# Mutating a minibinder against a phage methyltransferase domain

The target is a methyltransferase domain containing protein from an uncultured Caudovirales phage.

Target sequence: MKHFYEEIEGWFQFSKPYLEAVASARDGAVFVELGCWKGRSASFMGVEIVNSGKAIEFNCVDHWKGSDDVHLADPEIKNVAKIFRANMKRIDGLNLVIHRSESPAAAEKFADASCDFVWIDAGHDYASVLADINAWLPKVKPGGVIGGDDYPMDGVGQAVREVFPKPEIGTERGWSWWRVRKV

Starting minibinder: QKHFTRSEFRTHAIKLIMVKDESLDYAQSDALLNTPDAEAKINRMQAKGATAKDIIEIANFVLA

Structure prediction before any mutation:
Amino acid sequence: MKHFYEEIEGWFQFSKPYLEAVASARDGAVFVELGCWKGRSASFMGVEIVNSGKAIEFNCVDHWKGSDDVHLADPEIKNVAKIFRANMKRIDGLNLVIHRSESPAAAEKFADASCDFVWIDAGHDYASVLADINAWLPKVKPGGVIGGDDYPMDGVGQAVREVFPKPEIGTERGWSWWRVRKV
Amino acid sequence: QKHFTRSEFRTHAIKLIMVKDESLDYAQSDALLNTPDAEAKINRMQAKGATAKDIIEIANFVLA
Repeated sequence: MKHFYEEIEGWFQFSKPYLEAVASARDGAVFVELGCWKGRSASFMGVEIVNSGKAIEFNCVDHWKGSDDVHLADPEIKNVAKIFRANMKRIDGLNLVIHRSESPAAAEKFADASCDFVWIDAGHDYASVLADINAWLPKVKPGGVIGGDDYPMDGVGQAVREVFPKPEIGTERGWSWWRVRKV
Repeated sequence: QKHFTRSEFRTHAIKLIMVKDESLDYAQSDALLNTPDAEAKINRMQAKGATAKDIIEIANFVLA
């Protein structure tokens, strides 16, 4: 199917990690996105998953109440969850699981070492990112990937460097993401 | 009600500019905020405690 993520208003500057996650995945893989908003990044992943023909479970986690004051000022704030669901429903054959929850709390639903790929894109402050890393790192399989957006933001970069001595840093449109392969 | 530091304000404004105009990268979006008119407006916003509404306003201003 054709990509339509460009029609969805939102932030998405980490396409390479998403493409590589699908390319390296095997059938039965479990993917998790933390922070989805209107579904721009989630729809990109969803289309790549179905076009791959692989049996991948895609878990999307958001409370859809806004993660910061800019989200809260969005005139669509009351409809964001509905907008997300409508966008994702366009992707026929996607094994999508929606978790309307705080991102650290949602990790409790996953067995340890059960996730192939976890992407952290919820809160942007140090405490939020550190809480997500601490909650989700145990859920990542050996050889699986944990990463996230917003590396240039002081809180994000600080939390990542405290836990991971050598994160891979990548750049798209002048903005950086990070990722780590769990050993 | 959160008041943004100058650095936080600028980062959020740049990201919002990039959301609104797909042709601009981070450096190009940052450059739009460096005009005398944009800097004057940001200074007035900072002087009274810059808010999320001001981030939206400055992004719309430089893209007009």

Every structure and binding outcome here is a computed prediction, and nothing has been measured.

## Round 1: E22L + D25N

In a binder loop, E22 forms salt bridges with the target's R40 and R173, and D25 rests against R173. Replacing both brings a large predicted loss, so the starting design remains the parent sequence, the best so far and the basis for the next mutations.

L22 only grazes the arginines, N25 keeps its contact, and the binder's D21 loses a backbone hydrogen bond to R173. Removing two negative charges beside arginines is a plausible cause.

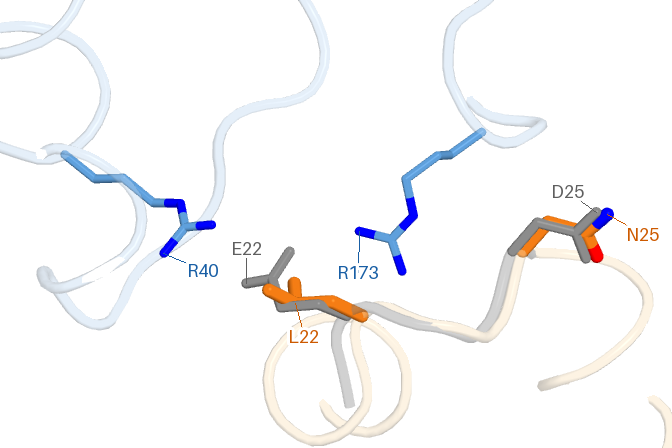
E22L + D25N near the target's R40 and R173, with old side chains gray, new ones orange and target residues blue. In every panel, a dashed line is a polar contact in that particular model; the text follows the consensus of the predictions, so the two can differ.

## Round 2: Y26H + I55Q

Y26, in helix 2, lies against the target's G174 and W175 and bonds to R173 backbone to backbone. I55, in helix 4, touches the target's V70. The predicted effect is neutral, and the parent sequence stays.

H26 preserves the tyrosine's contacts, while Q55 has no stable partner. The binder's T11 gains packing on the target's P152 and M153, perhaps offsetting losses that include E22's salt bridge to R173.

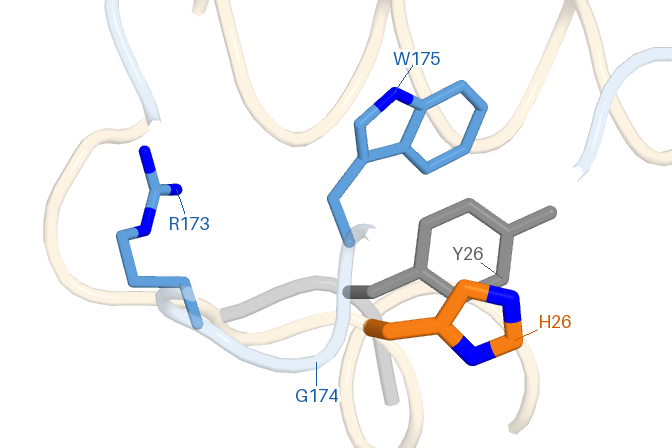
Y26H beside the target's R173, G174 and W175.

## Round 3: F4N + K15M

The loop residue F4 touches the target's D69. K15, in helix 1, packs against the target's W11 and W175 and pairs with D150. These mutations are expected to hurt and are dropped.

N4 loses its contact, and M15 retains only W11. Methionine approaches lysine's length but lacks its charge, so the missing salt bridge may contribute.

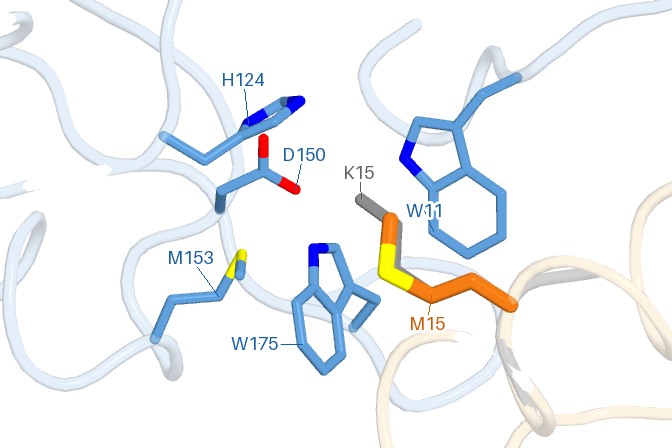
K15M among the target's W11, H124, D150, M153 and W175.

## Round 4: E22Q + Y26F

E22 pairs with the target's two arginines, and Y26 covers its G174 and W175. The result is a predicted gain, and this variant becomes the parent sequence.

Q22 replaces the salt bridges with hydrogen bonds to R40 and R173, so a long polar side chain may suffice here. F26 keeps the same contacts without a hydroxyl. Neither mutation can be credited alone.

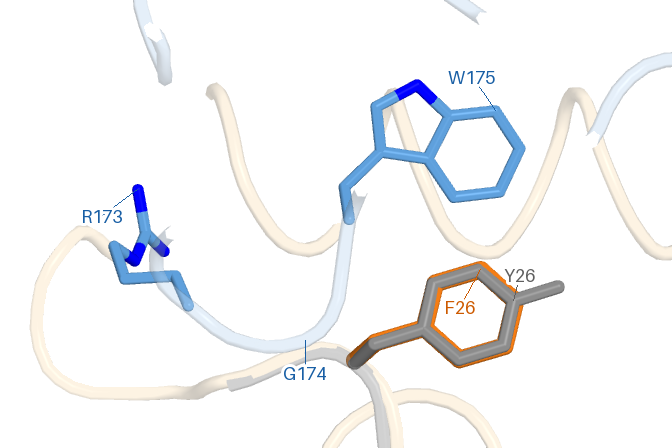
Y26F beside the target's R173, G174 and W175.

## Round 5: L24M + F26Y

The loop residue L24 makes a backbone hydrogen bond to the target's R173, while F26 sits on G174 and W175. This variant scores below the parent sequence and is discarded.

Both positions keep their contacts, which leaves the loss unexplained.

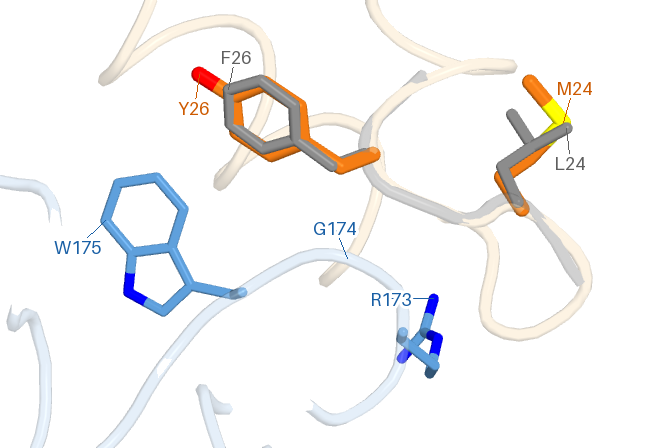
L24M + F26Y near the target's R173, G174 and W175.

## Round 6: K15E + D25N

K15 forms the salt bridge to the target's D150, and D25 touches its R173. By the model, the variant is far less likely to bind, so the parent sequence stands.

No reliable bound arrangement emerges. Glutamate would probably repel D150, although D25N also featured in round 1's large loss.

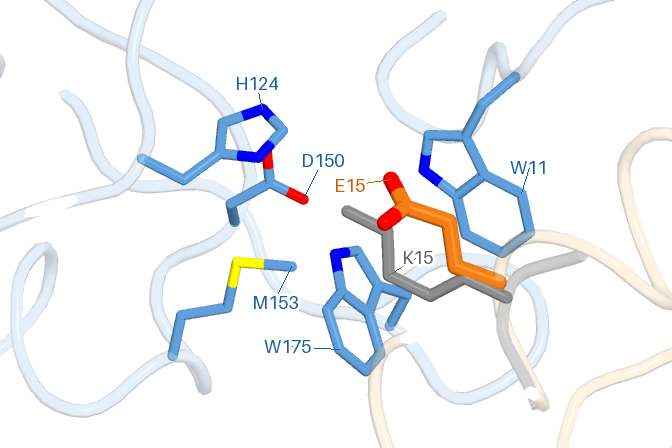
K15E among the target's W11, H124, D150, M153 and W175.

## Round 7: K15V + D25F

The same positions change, K15 beside the target's tryptophans and D150, and D25 beside its R173. The predicted effect is strongly negative, and neither mutation is kept.

Again the binder cannot be placed with confidence. Short, uncharged valine cannot pair with D150, and phenylalanine removes an acid near an arginine; either could matter.

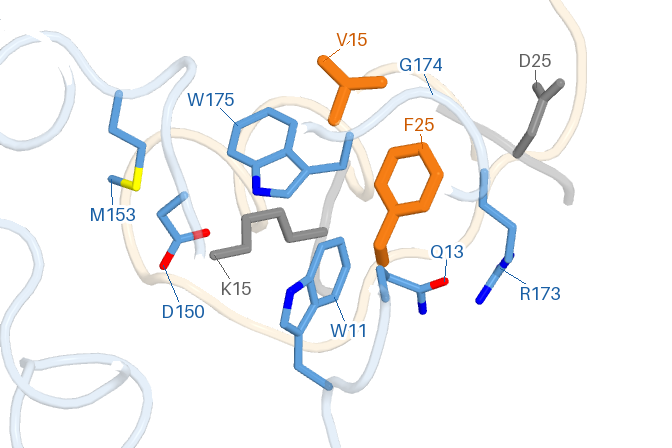
K15V + D25F laid onto the earlier design's pose, near the target's W11, D150, R173 and W175.

## Round 8: D25E + A52N

D25 leans on the target's R173, and A52, in helix 4, on its D69 and V70. The pair gives a predicted loss and is set aside.

E25 retains both charge and contact. N52 hydrogen-bonds to the backbone of D69 and touches A73 instead of V70. These contacts offer no clear explanation, but an added hydrogen bond evidently does not guarantee a gain.

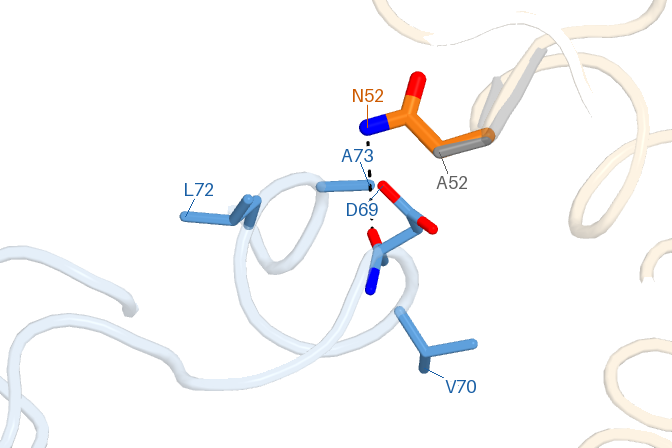
A52N near the target's D69, V70, L72 and A73.

## Round 9: Q22E + F26K

Q22 hydrogen-bonds to the target's R40 and R173, and F26 packs against G174 and W175. The variant scores above the parent sequence and replaces it.

E22 pairs with R40 again, and K26 adds the target's P152 to the previous contacts. In helix 1, S7, T11 and H12 engage the target's D154, P152 and M153 respectively, while helix 4 releases V70. Because E22 is restored, Y26K is the only difference from the start and accounts for the predicted gain over it. Lysine's flexible chain may let helix 1 settle closer to the target.

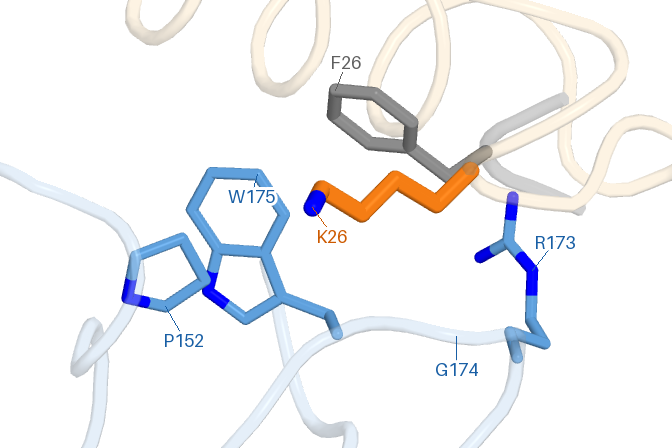
F26K beside the target's P152, R173, G174 and W175.

## Round 10: S7F + L24Y

S7 hydrogen-bonds to the target's D154, and L24 makes its backbone bond to R173. A large predicted loss follows, leaving the parent sequence unchanged.

F7 finds no lasting contact, probably because its ring cannot hydrogen-bond to the acid. Y24 keeps its bond, but the binder's D21 loses its own to R173, and E22 approaches the like-charged E6 of the target.

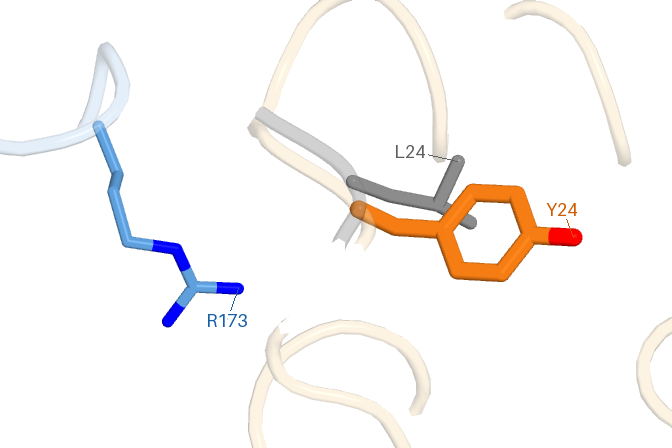
L24Y beside the target's R173.

## Round 11: M18F + A52P

M18, in helix 1, fits against the target's W11, R173 and W175, with a backbone hydrogen bond to R173. A52 touches the target's D69. The change is expected to hurt badly and is not adopted.

The predicted placement becomes uncertain. A rigid ring may not fit where flexible methionine does, or proline may disturb helix 4.

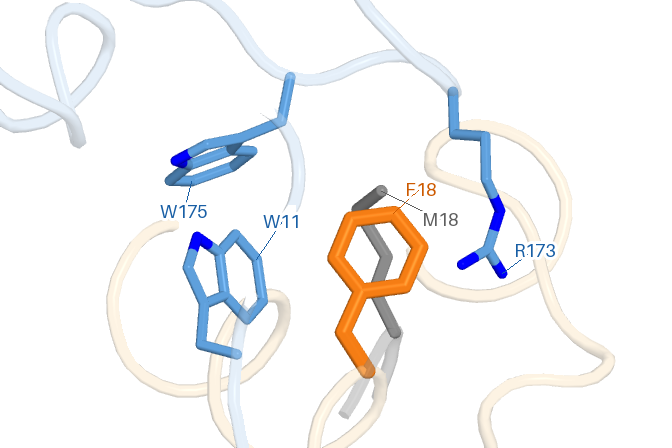
M18F among the target's W11, R173 and W175.

## Round 12: T11R + V19I

In helix 1, T11 contacts the target's P152, M153 and W175, and V19 contacts its W11. By the model, this variant is less likely to bind, and it goes no further.

R11 bonds to the backbone of P152 and pairs with D154, while I19 adds the target's G10. However, threonine's packing disappears, as does S7's bond to D154. The new contacts may not repay those losses.

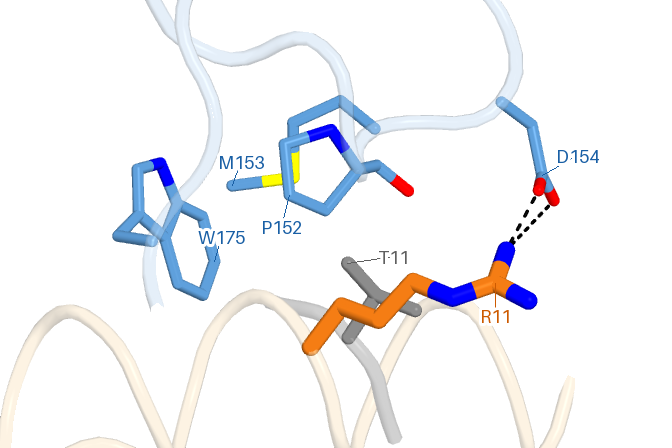
T11R near the target's P152, M153, D154 and W175.

## Round 13: S7H + K15I

S7 bonds to the target's D154, while K15 touches W11, M153 and W175 and pairs with D150. The variant scores far below the parent sequence, which is retained.

No dependable complex is predicted. As in rounds 3, 6 and 7, losing the charge facing D150 is a likely factor, though it never changes alone.

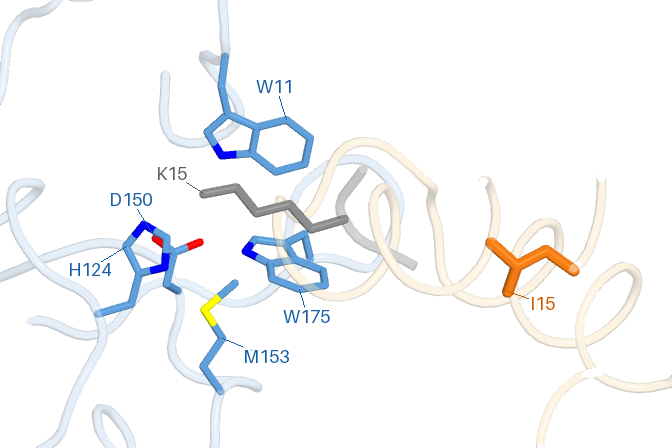
K15I laid onto the earlier design's pose, among the target's W11, H124, D150, M153 and W175.

## Round 14: H12I + I56L

H12 rests on the target's M153, and I56, in helix 4, has no consistent partner. Predicted binding is essentially unchanged, and the parent sequence carries on.

I12 touches both M153 and the target's H124, while L56 brushes its V70. Both positions appear to tolerate these substitutions.

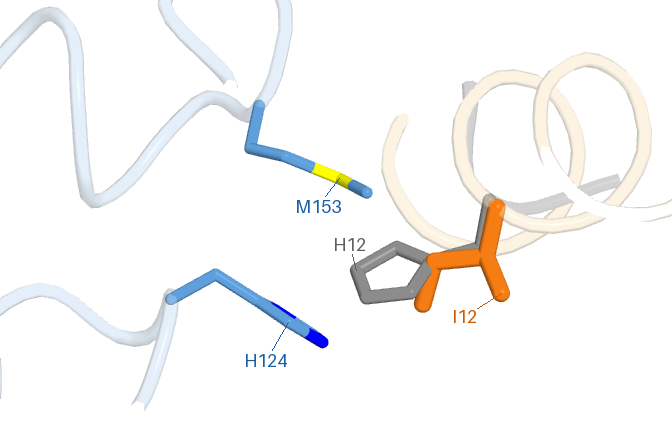
H12I beside the target's H124 and M153.

## Round 15: I14V + E22D

I14, in helix 1, only skims the target's W175, whereas E22 pairs with its R40. The predicted effect is sharply negative, and both mutations are dropped.

V14 remains marginal. D22 makes a backbone bond to the target's R173 but loses the salt bridge, and S7 lets go of D154. Aspartate is probably too short to reach R40, which both glutamate and glutamine can do.

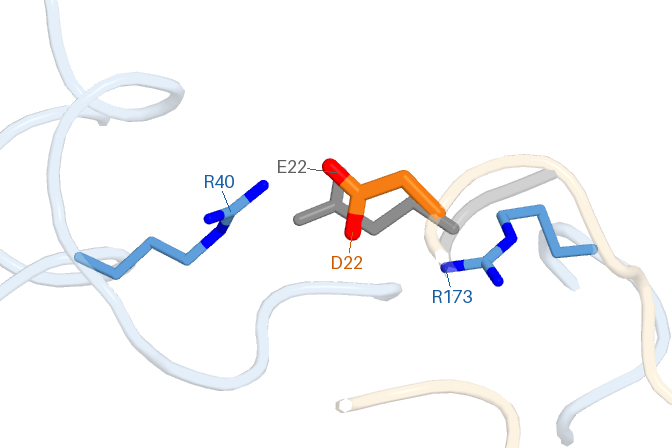
E22D near the target's R40 and R173.

## Round 16: E8L + K26R

E8, in helix 1, lightly contacts the target's D154, and K26 lies along its P152, G174 and W175. The outcome is a large predicted loss, so the parent sequence holds.

L8 packs against D154, and R26 keeps all of lysine's contacts. Nothing in these contacts accounts for so large a drop.

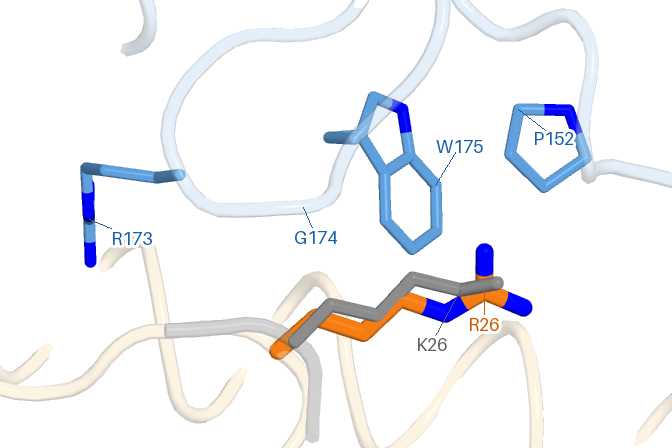
K26R beside the target's P152, R173, G174 and W175.

## Round 17: S7K + V19M

S7 hydrogen-bonds to the target's D154, and V19 touches its W11. These mutations are expected to help, and both enter the parent sequence.

K7 packs against D154 and forms a salt bridge with it, while M19 reaches the target's G10 as well as W11. Charge pairing and broader packing are both plausible contributors, although I19 also reached G10 in round 12 without an overall gain.

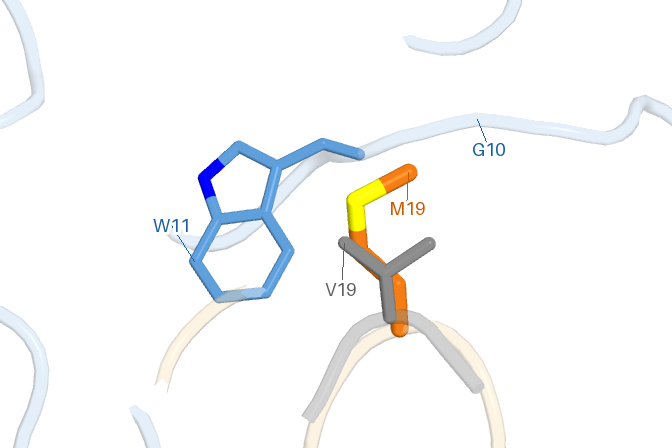
V19M beside the target's G10 and W11.

## The final design

The best design overall carries S7K + V19M + Y26K. It scores far above the start, and its interface is predicted with confidence.

Final sequence: QKHFTRKEFRTHAIKLIMMKDESLDKAQSDALLNTPDAEAKINRMQAKGATAKDIIEIANFVLA

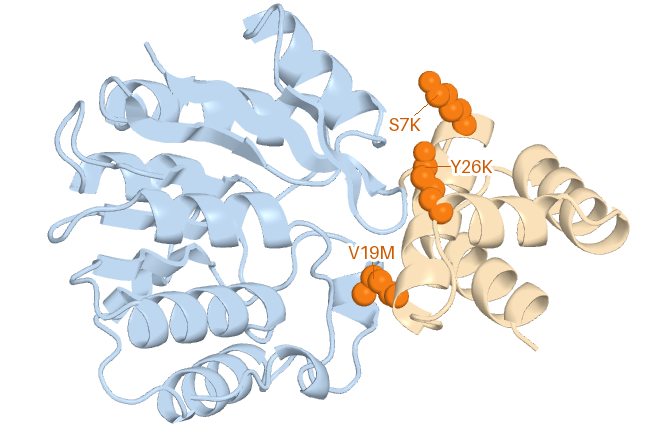
The final complex, with the target pale blue, the binder pale orange and side chains that differ from the start as orange spheres.

## What the predictions favor

Helix 1 and the following loop carry most of the modelled interface. The predictions favor lysines at binder positions 7 and 15, facing the target's D154 and D150. They also favor compact T11 against the target's P152, M153 and W175, and flexible methionines at 18 and 19 against its W11.

Binder position 22 suits a polar side chain long enough to reach the target's R40. Positions 18, 21, 24 and 26 hold the target's R173 through backbone hydrogen bonds, with D25 alongside. Lysine at 26, lying on G174 and W175, is the only mutation whose predicted benefit is isolated. Helix 4 contributes little contact.

The predictions argue against replacing K15 or D25, shortening E22, placing rings at 7, 18 or 24, and putting arginine at 11 or 26. Each warning rests on paired mutations, so the partner may share the blame.